Engineer: The target is a polymerase beta nucleotidyltransferase domain-containing protein from Acetobacteraceae: MQTMIIGEKRERALSGEIQANAVERRRHNNQRAHDLLAGEPKLKTLVALAKKQLKAKQVWIFGSRANGTNRSDSDWDIFLVLPNTATDNDLNPVTTWSIGRSAGLIADVVAERDIEVRSAINVPNTLSYVLHREGVRVA

The starting binder is a nanobody, numbered sequentially rather than by an antibody scheme: QLQLVESGGGLVQAGGSMRLSCAASRNIADASVGWHRQAPGKQRELVAKIIKEYPIYADSVKGRFTISRDNTKNTVYLQMNSLKVEDTAVYYCAALVRSEDRFYWGQGTQVTVSS

Here is the predicted structure of the unmutated complex.
Amino acid sequence: MQTMIIGEKRERALSGEIQANAVERRRHNNQRAHDLLAGEPKLKTLVALAKKQLKAKQVWIFGSRANGTNRSDSDWDIFLVLPNTATDNDLNPVTTWSIGRSAGLIADVVAERDIEVRSAINVPNTLSYVLHREGVRVA
Amino acid sequence: QLQLVESGGGLVQAGGSMRLSCAASRNIADASVGWHRQAPGKQRELVAKIIKEYPIYADSVKGRFTISRDNTKNTVYLQMNSLKVEDTAVYYCAALVRSEDRFYWGQGTQVTVSS
């Protein structure tokens, strides 16, 4: 009897801790996203172009600028989540590089369809896995 | 100027393996590197690329192809396993050199997969 009650309290505490951790991660992401956008106006331009030209659903920063280990001259690493209707041409590295160039930001821009990102979110050694755990969503 | 020279192409039977190499004429550690291919009558398409340490693959080659880089040799590799006739194409190495804001392409190497 008491063992089952203790087990139920542990399960509720774990569920509450998971919820609290999710809220804290969103709050931390939102603060980091705000700081990145405020600190680099060209990033705002890039987000606008990605939405306009590629219909990007989400824009993520990863790498050293996401985790705060960057130098002032570090590259920007940017991941675009595109609609499932995105064409192979939309995913072409020349196309995604051109978004950065048009924004005036020297960046490595990679794109993938939403369904591929979601299907790989828990697959180690994929970019989707890293984005979910270390990335900063800025749009 | 950066030169990229592909090698390792040729004729291979379906189900076989082949490794392509791309030698760069200078250090490319700061470059984004990848492989593209163009079959007759088709557009050039991405096969694989490396962003930092993360490889990205076209759906048609996932699980069969592996891209890697050896920065001490200024060389990019594409290991191709379980080859299919549909993999027949000219394969091009590509590098985006960020300091120059410029793409460089190799001249290509032919891969022919026979049934």
């Amino acid at each position: 009897m008491q063992t089952m009650i203790i087990g139920e309290k542990r399960e509720r505490a774990l569920s509450g801790e998971i919820q609290a951790n999710a809220v804290e991660r969103r709050r931390h992401n939102n603060q980091r996203a705000h700081d990145l956008l405020a600190g680099e106006p060209k990033l705002k331009t890039l987000v606008a172009l990605a939405k306009k030209q590629l219909k990007a659903k989400q824009v993520w920063i990863f790498g050293s600028r996401a985790n705060g280990t960057n130098r002032s001259d570090s590259d920007w690493d940017i991941f675009l989540v595109l609609p499932n209707t995105a064409t192979d041409n939309d995913l072409n590295p020349v196309t995604t590089w051109s978004i950065g160039r048009s924004a005036g930001l020297i960046a490595d821009v990679v794109a993938e369809r939403d369904i591929e990102v979601r299907s790989a979110i828990n697959v180690p050694n994929t970019l989707s896995y890293v984005l979910h755990r270390e990335g900063v969503r800025v749009a | 100027q950066l030169q990229l020279v592909e090698s390792g192409g040729g004729l291979v039977q379906a189900g076989g393996s082949m490794r392509l190499s791309c030698a760069a004429s200078r250090n490319i550690a700061d470059a984004s590197v990848g492989w593209h291919r163009q079959a007759p009558g088709k557009q050039r398409e991405l096969v694989a690329k490396i962003i930092k340490e993360y490889p990205i693959y076209a759906d048609s080659v996932k699980g069969r192809f592996t891209i890697s880089r050896d920065n001490t040799k200024n060389t990019v590799y594409l290991q191709m396993n379980s080859l299919k006739v549909e993999d027949t194409a000219v394969y091009y190495c590509a590098a985006l050199v960020r300091s120059e804001d410029r793409f460089y392409w190799g001249q290509g190497t032919q891969v022919t997969v026979s049934s």

What is the site like?

Analyst: The target offers hydrophobic side chains, including Phe62, Val94, Trp97, Val110 and Leu127, among charged ones such as Asp75, Asp77, Asp108 and Arg101. Every structure and binding change here comes from a model's prediction of the interface, not from measurement. The starting nanobody has no reliable pose, so its contacts are unknown.

Engineer: What does D101F do in the binder's CDR3?

Analyst: It trades a small acid for an aromatic ring, and the mutant ranks worse than the start. Its pose is also uncertain, so contacts cannot explain why.

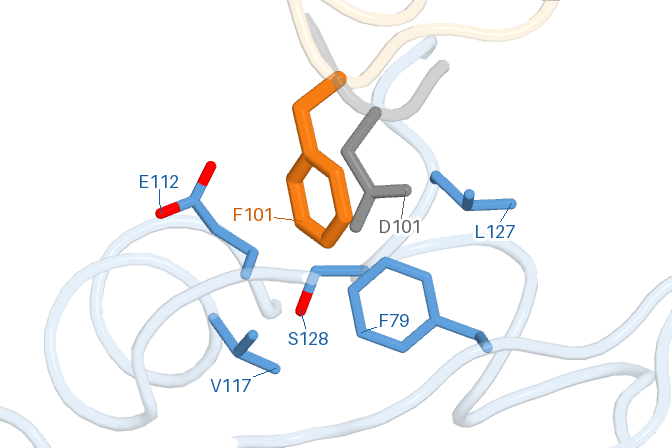
D101F near target Phe79, Glu112 and Leu127, with the old binder laid onto the new pose, the old side chain gray, the new one orange and target residues blue. The close-ups each come from a single predicted structure, whose polar contacts are dashed; only those that persist from model to model count as bonds in the text.

Engineer: And S32W, in CDR1?

Analyst: Replacing the small serine with tryptophan underperforms in silico, again without a dependable pose.

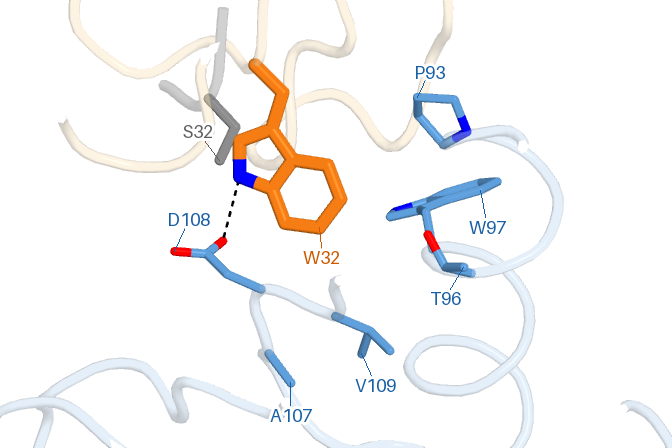
S32W with target Pro93, Trp97 and Asp108.

Engineer: What about F103S, in CDR3?

Analyst: This removes an aromatic ring and gives a poorer predicted binder than the start. Its placement remains unresolved.

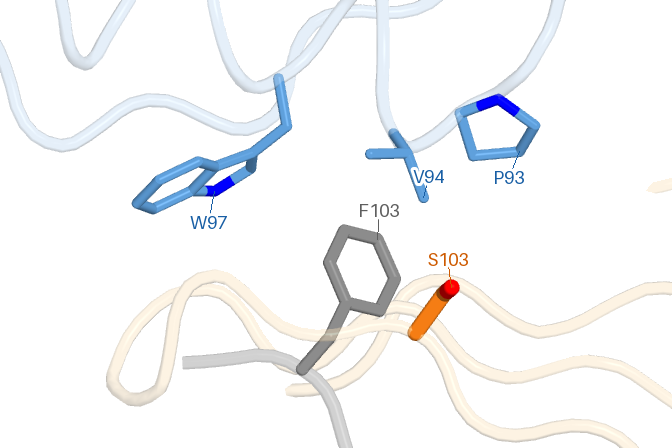
F103S with target Pro93, Val94 and Trp97.

Engineer: How does S32T fare?

Analyst: Threonine keeps serine's hydroxyl and adds a methyl group. The calculation disfavors it and offers no trustworthy contacts to interpret.

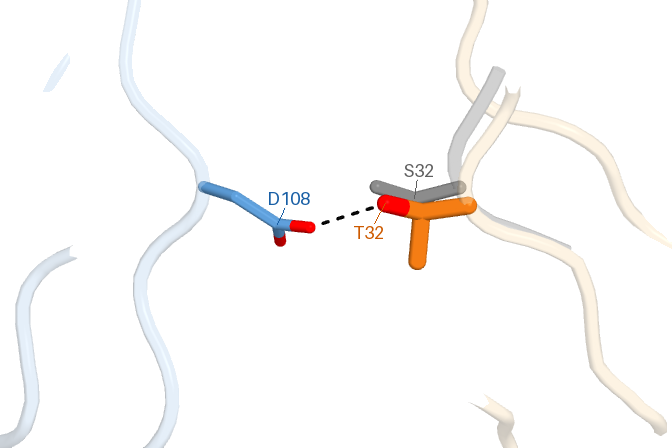
S32T beside target Asp108.

Engineer: And S32H?

Analyst: With a polar ring in place of serine, the mutant ranks worse than the start. Its pose is too uncertain to suggest a cause.

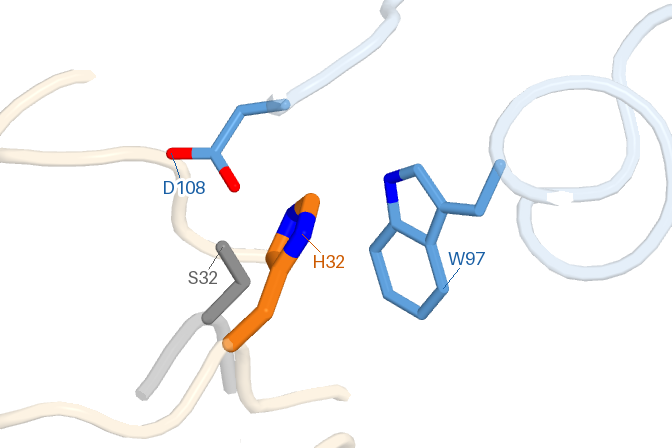
S32H with target Trp97 and Asp108.

Engineer: What happens with R98F, in CDR3?

Analyst: A positive side chain becomes a neutral aromatic one, and the mutant underperforms in silico, still with no settled pose.

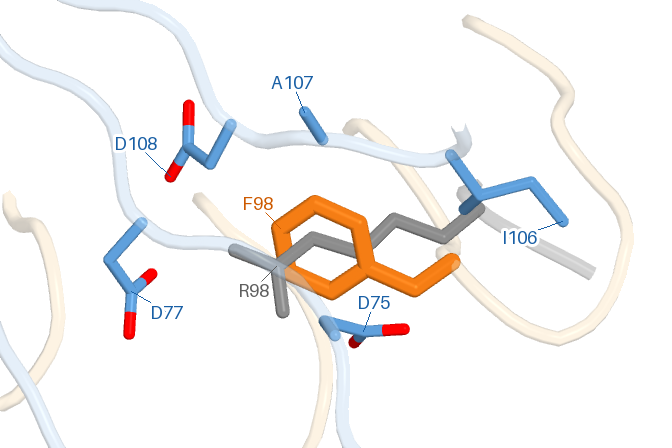
R98F near target Asp75, Asp77 and Asp108.

Engineer: What about I51V, in CDR2?

Analyst: This shortens a hydrophobic side chain by one carbon. The mutant ranks better and becomes the best design so far. It has a credible pose, with Val51 resting against target Phe62 and Val110. Valine may fit that hydrophobic patch more easily, though there is no reliable isoleucine pose for comparison.

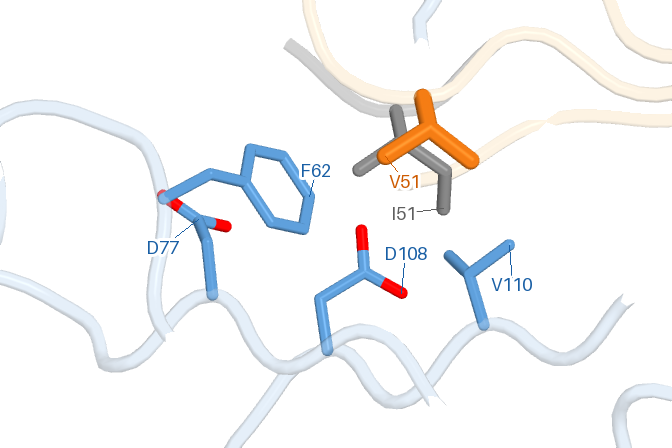
I51V with target Phe62, Asp77, Asp108 and Val110.

Engineer: With Val51 carried forward, what does R98K do?

Analyst: The binder's Arg98 lies against target Asp75 and Asp108, forming salt bridges with both. The mutant ranks about the same, so arginine stays. Lysine touches both acids but bridges only to Asp75, while binder Lys52 gains contact with target Phe62. Either positive side chain appears to suit this acidic patch.

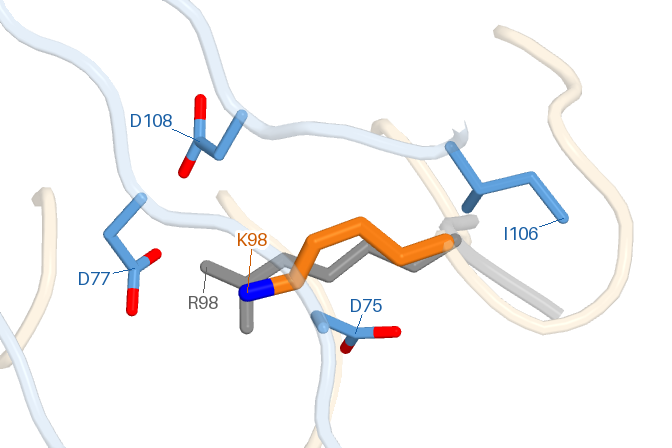
R98K among target Asp75, Asp77 and Asp108.

Engineer: And R98A?

Analyst: This cuts the arginine bridging those two acids back to a methyl group. It is a poorer predicted binder than the best design so far. Alanine still touches target Asp75, but both salt bridges disappear. Together with the lysine and phenylalanine results, that suggests positive charge matters here.

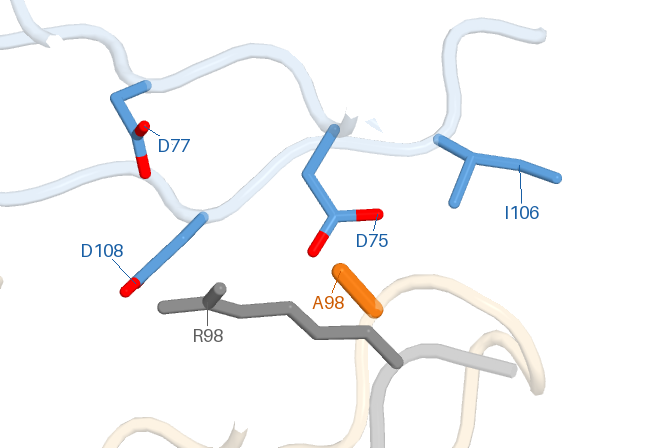
R98A with target Asp75, Asp77 and Asp108.

Engineer: How does D101Y compare?

Analyst: The binder's Asp101 touches and hydrogen-bonds to target Trp97, and makes a salt bridge and a backbone hydrogen bond with target Arg101. The mutant ranks far worse and can no longer be placed reliably. A bulky neutral ring probably cannot reproduce that compact polar network.

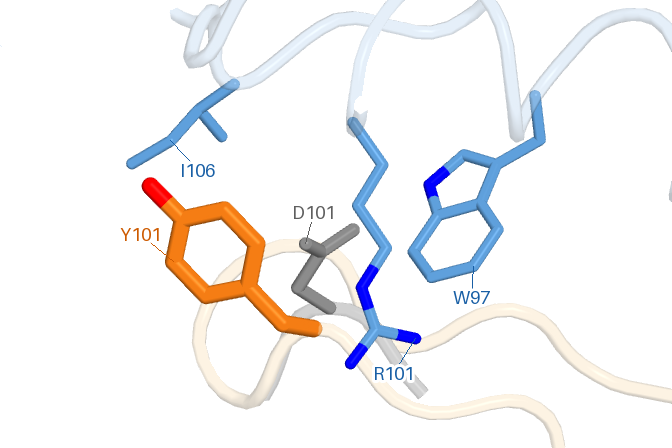
D101Y near target Trp97, Arg101 and Ile106.

Engineer: What about K52S, in CDR2?

Analyst: The binder's Lys52 forms a salt bridge with target Asp77. The calculation strongly disfavors the mutant, and the pose becomes uncertain. Serine may be too short to reach this surface, although the mutation removes length and charge together.

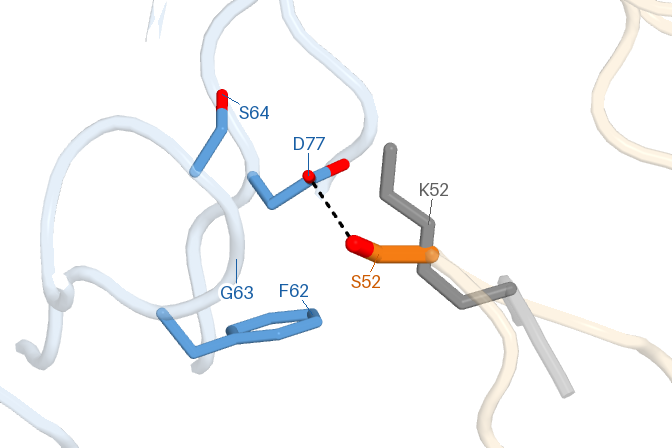
K52S with target Phe62, Gly63, Ser64 and Asp77.

Engineer: And Y54R, in the same loop?

Analyst: The binder's Tyr54 sits against target Thr126, Leu127 and Val130. The mutant underperforms by a wide margin in silico and has no dependable pose. That largely hydrophobic surface likely suits an aromatic ring better than a charged group.

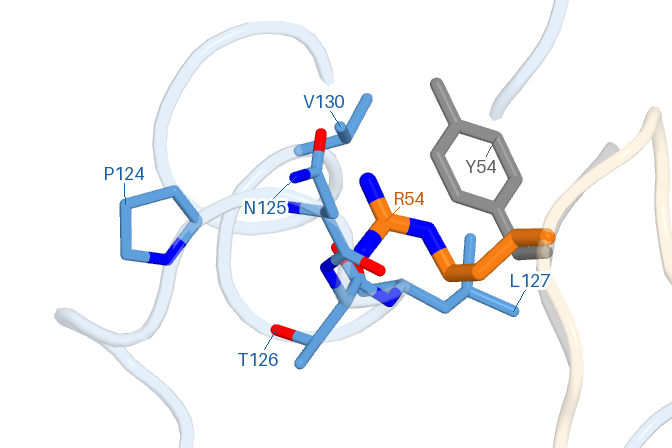
Y54R laid onto the earlier design's pose, near target Thr126, Leu127 and Val130.

Engineer: What does F103Y do?

Analyst: The binder's Phe103 contacts target Pro93, Val94 and Trp97. Adding a hydroxyl gives a far better predicted binder, now the best design so far. Tyrosine keeps the Val94 and Trp97 contacts and loses Pro93. Elsewhere, binder Arg44 gains a backbone hydrogen bond with target Asn92, binder Lys49 meets target Val110, and binder Asp59 forms a salt bridge with target Arg113. The hydroxyl has no evident hydrogen-bond partner on the target, so the benefit may come from a shift in how the whole nanobody sits.

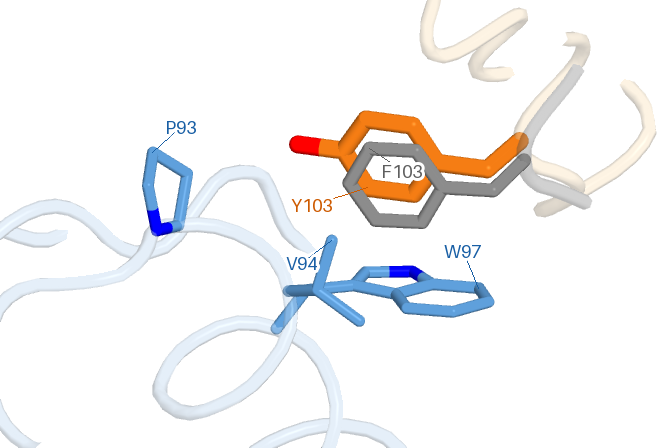
F103Y with target Pro93, Val94 and Trp97.

Engineer: Keeping Val51 and Tyr103, what about P55T in CDR2?

Analyst: The binder's Pro55 only grazes target Asn125. The ranking is essentially unchanged, so proline stays. Threonine makes no consistent target contact, and binder Val51 exchanges target Val110 for Asp108. Position 55 seems to contribute little directly.

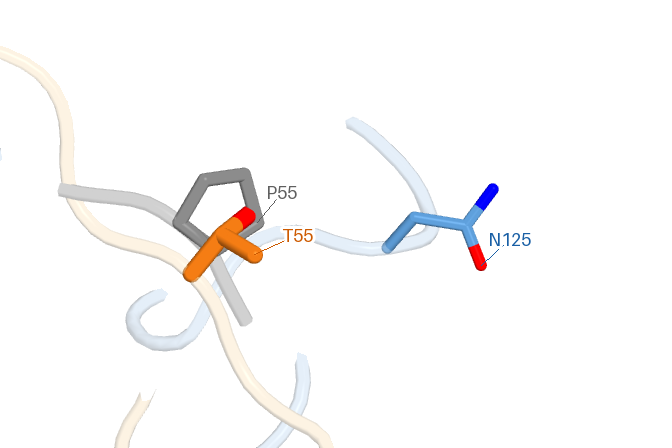
P55T beside target Asn125.

Engineer: And K52L?

Analyst: In the best design so far, Lys52 lies against target Asp77 and forms a salt bridge with it. The mutant outperforms that design in silico and is kept. Leucine gives up the salt bridge, still touches Asp77 and adds contact with target Phe62. Packing against that ring plausibly outweighs the lost charge. Given the serine result, reach and nonpolar bulk seem to matter more here than charge.

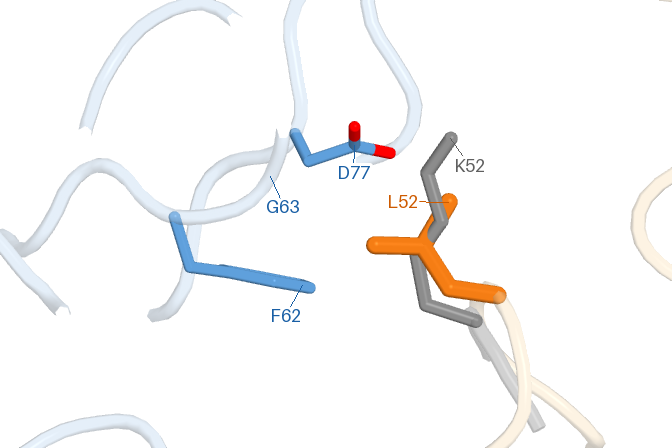
K52L with target Phe62, Gly63 and Asp77.

Engineer: Which design is best overall?

Analyst: The one combining I51V, K52L and F103Y, which ranks far better than the start and has a confidently predicted interface: QLQLVESGGGLVQAGGSMRLSCAASRNIADASVGWHRQAPGKQRELVAKIVLEYPIYADSVKGRFTISRDNTKNTVYLQMNSLKVEDTAVYYCAALVRSEDRYYWGQGTQVTVSS

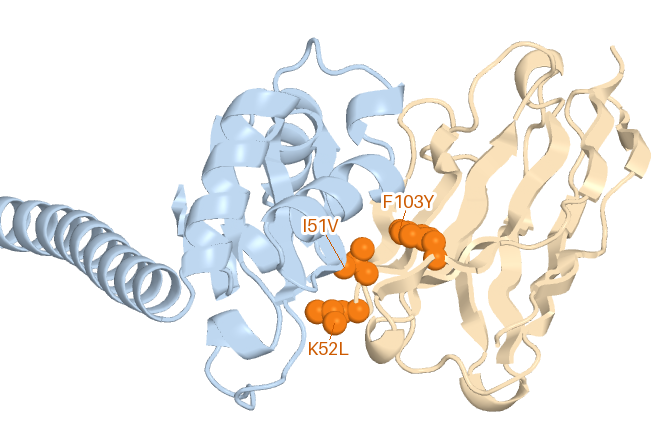
The final complex, with the target pale blue, the binder pale orange and side chains that differ from the start as orange spheres.

Engineer: What does this target want from a binder?

Analyst: In CDR2, the predictions favor hydrophobic packing: a compact valine at 51 against target Phe62 and Val110, leucine at 52 reaching the same phenylalanine, and tyrosine at 54 on target Leu127 and Val130.

In CDR3, they favor matched charges and an aromatic ring. Position 98 takes arginine or lysine, and in the final model its arginine bridges target Asp75 and Asp77. Aspartate at 101 engages target Trp97 and Arg101, while tyrosine at 103 covers target Val94 and Trp97.

In CDR1, they favor the small Ser32, which ends up hydrogen-bonded to target Asp108. Binder Lys49, Asp59 and Lys62 add modelled salt bridges to target Asp108, Arg113 and Glu116 respectively, though no mutation tests their importance.

The predictions argue against enlarging binder position 32, removing the charge at 98, or placing an aromatic ring at 101, arginine at 54, or serine at 52 or 103.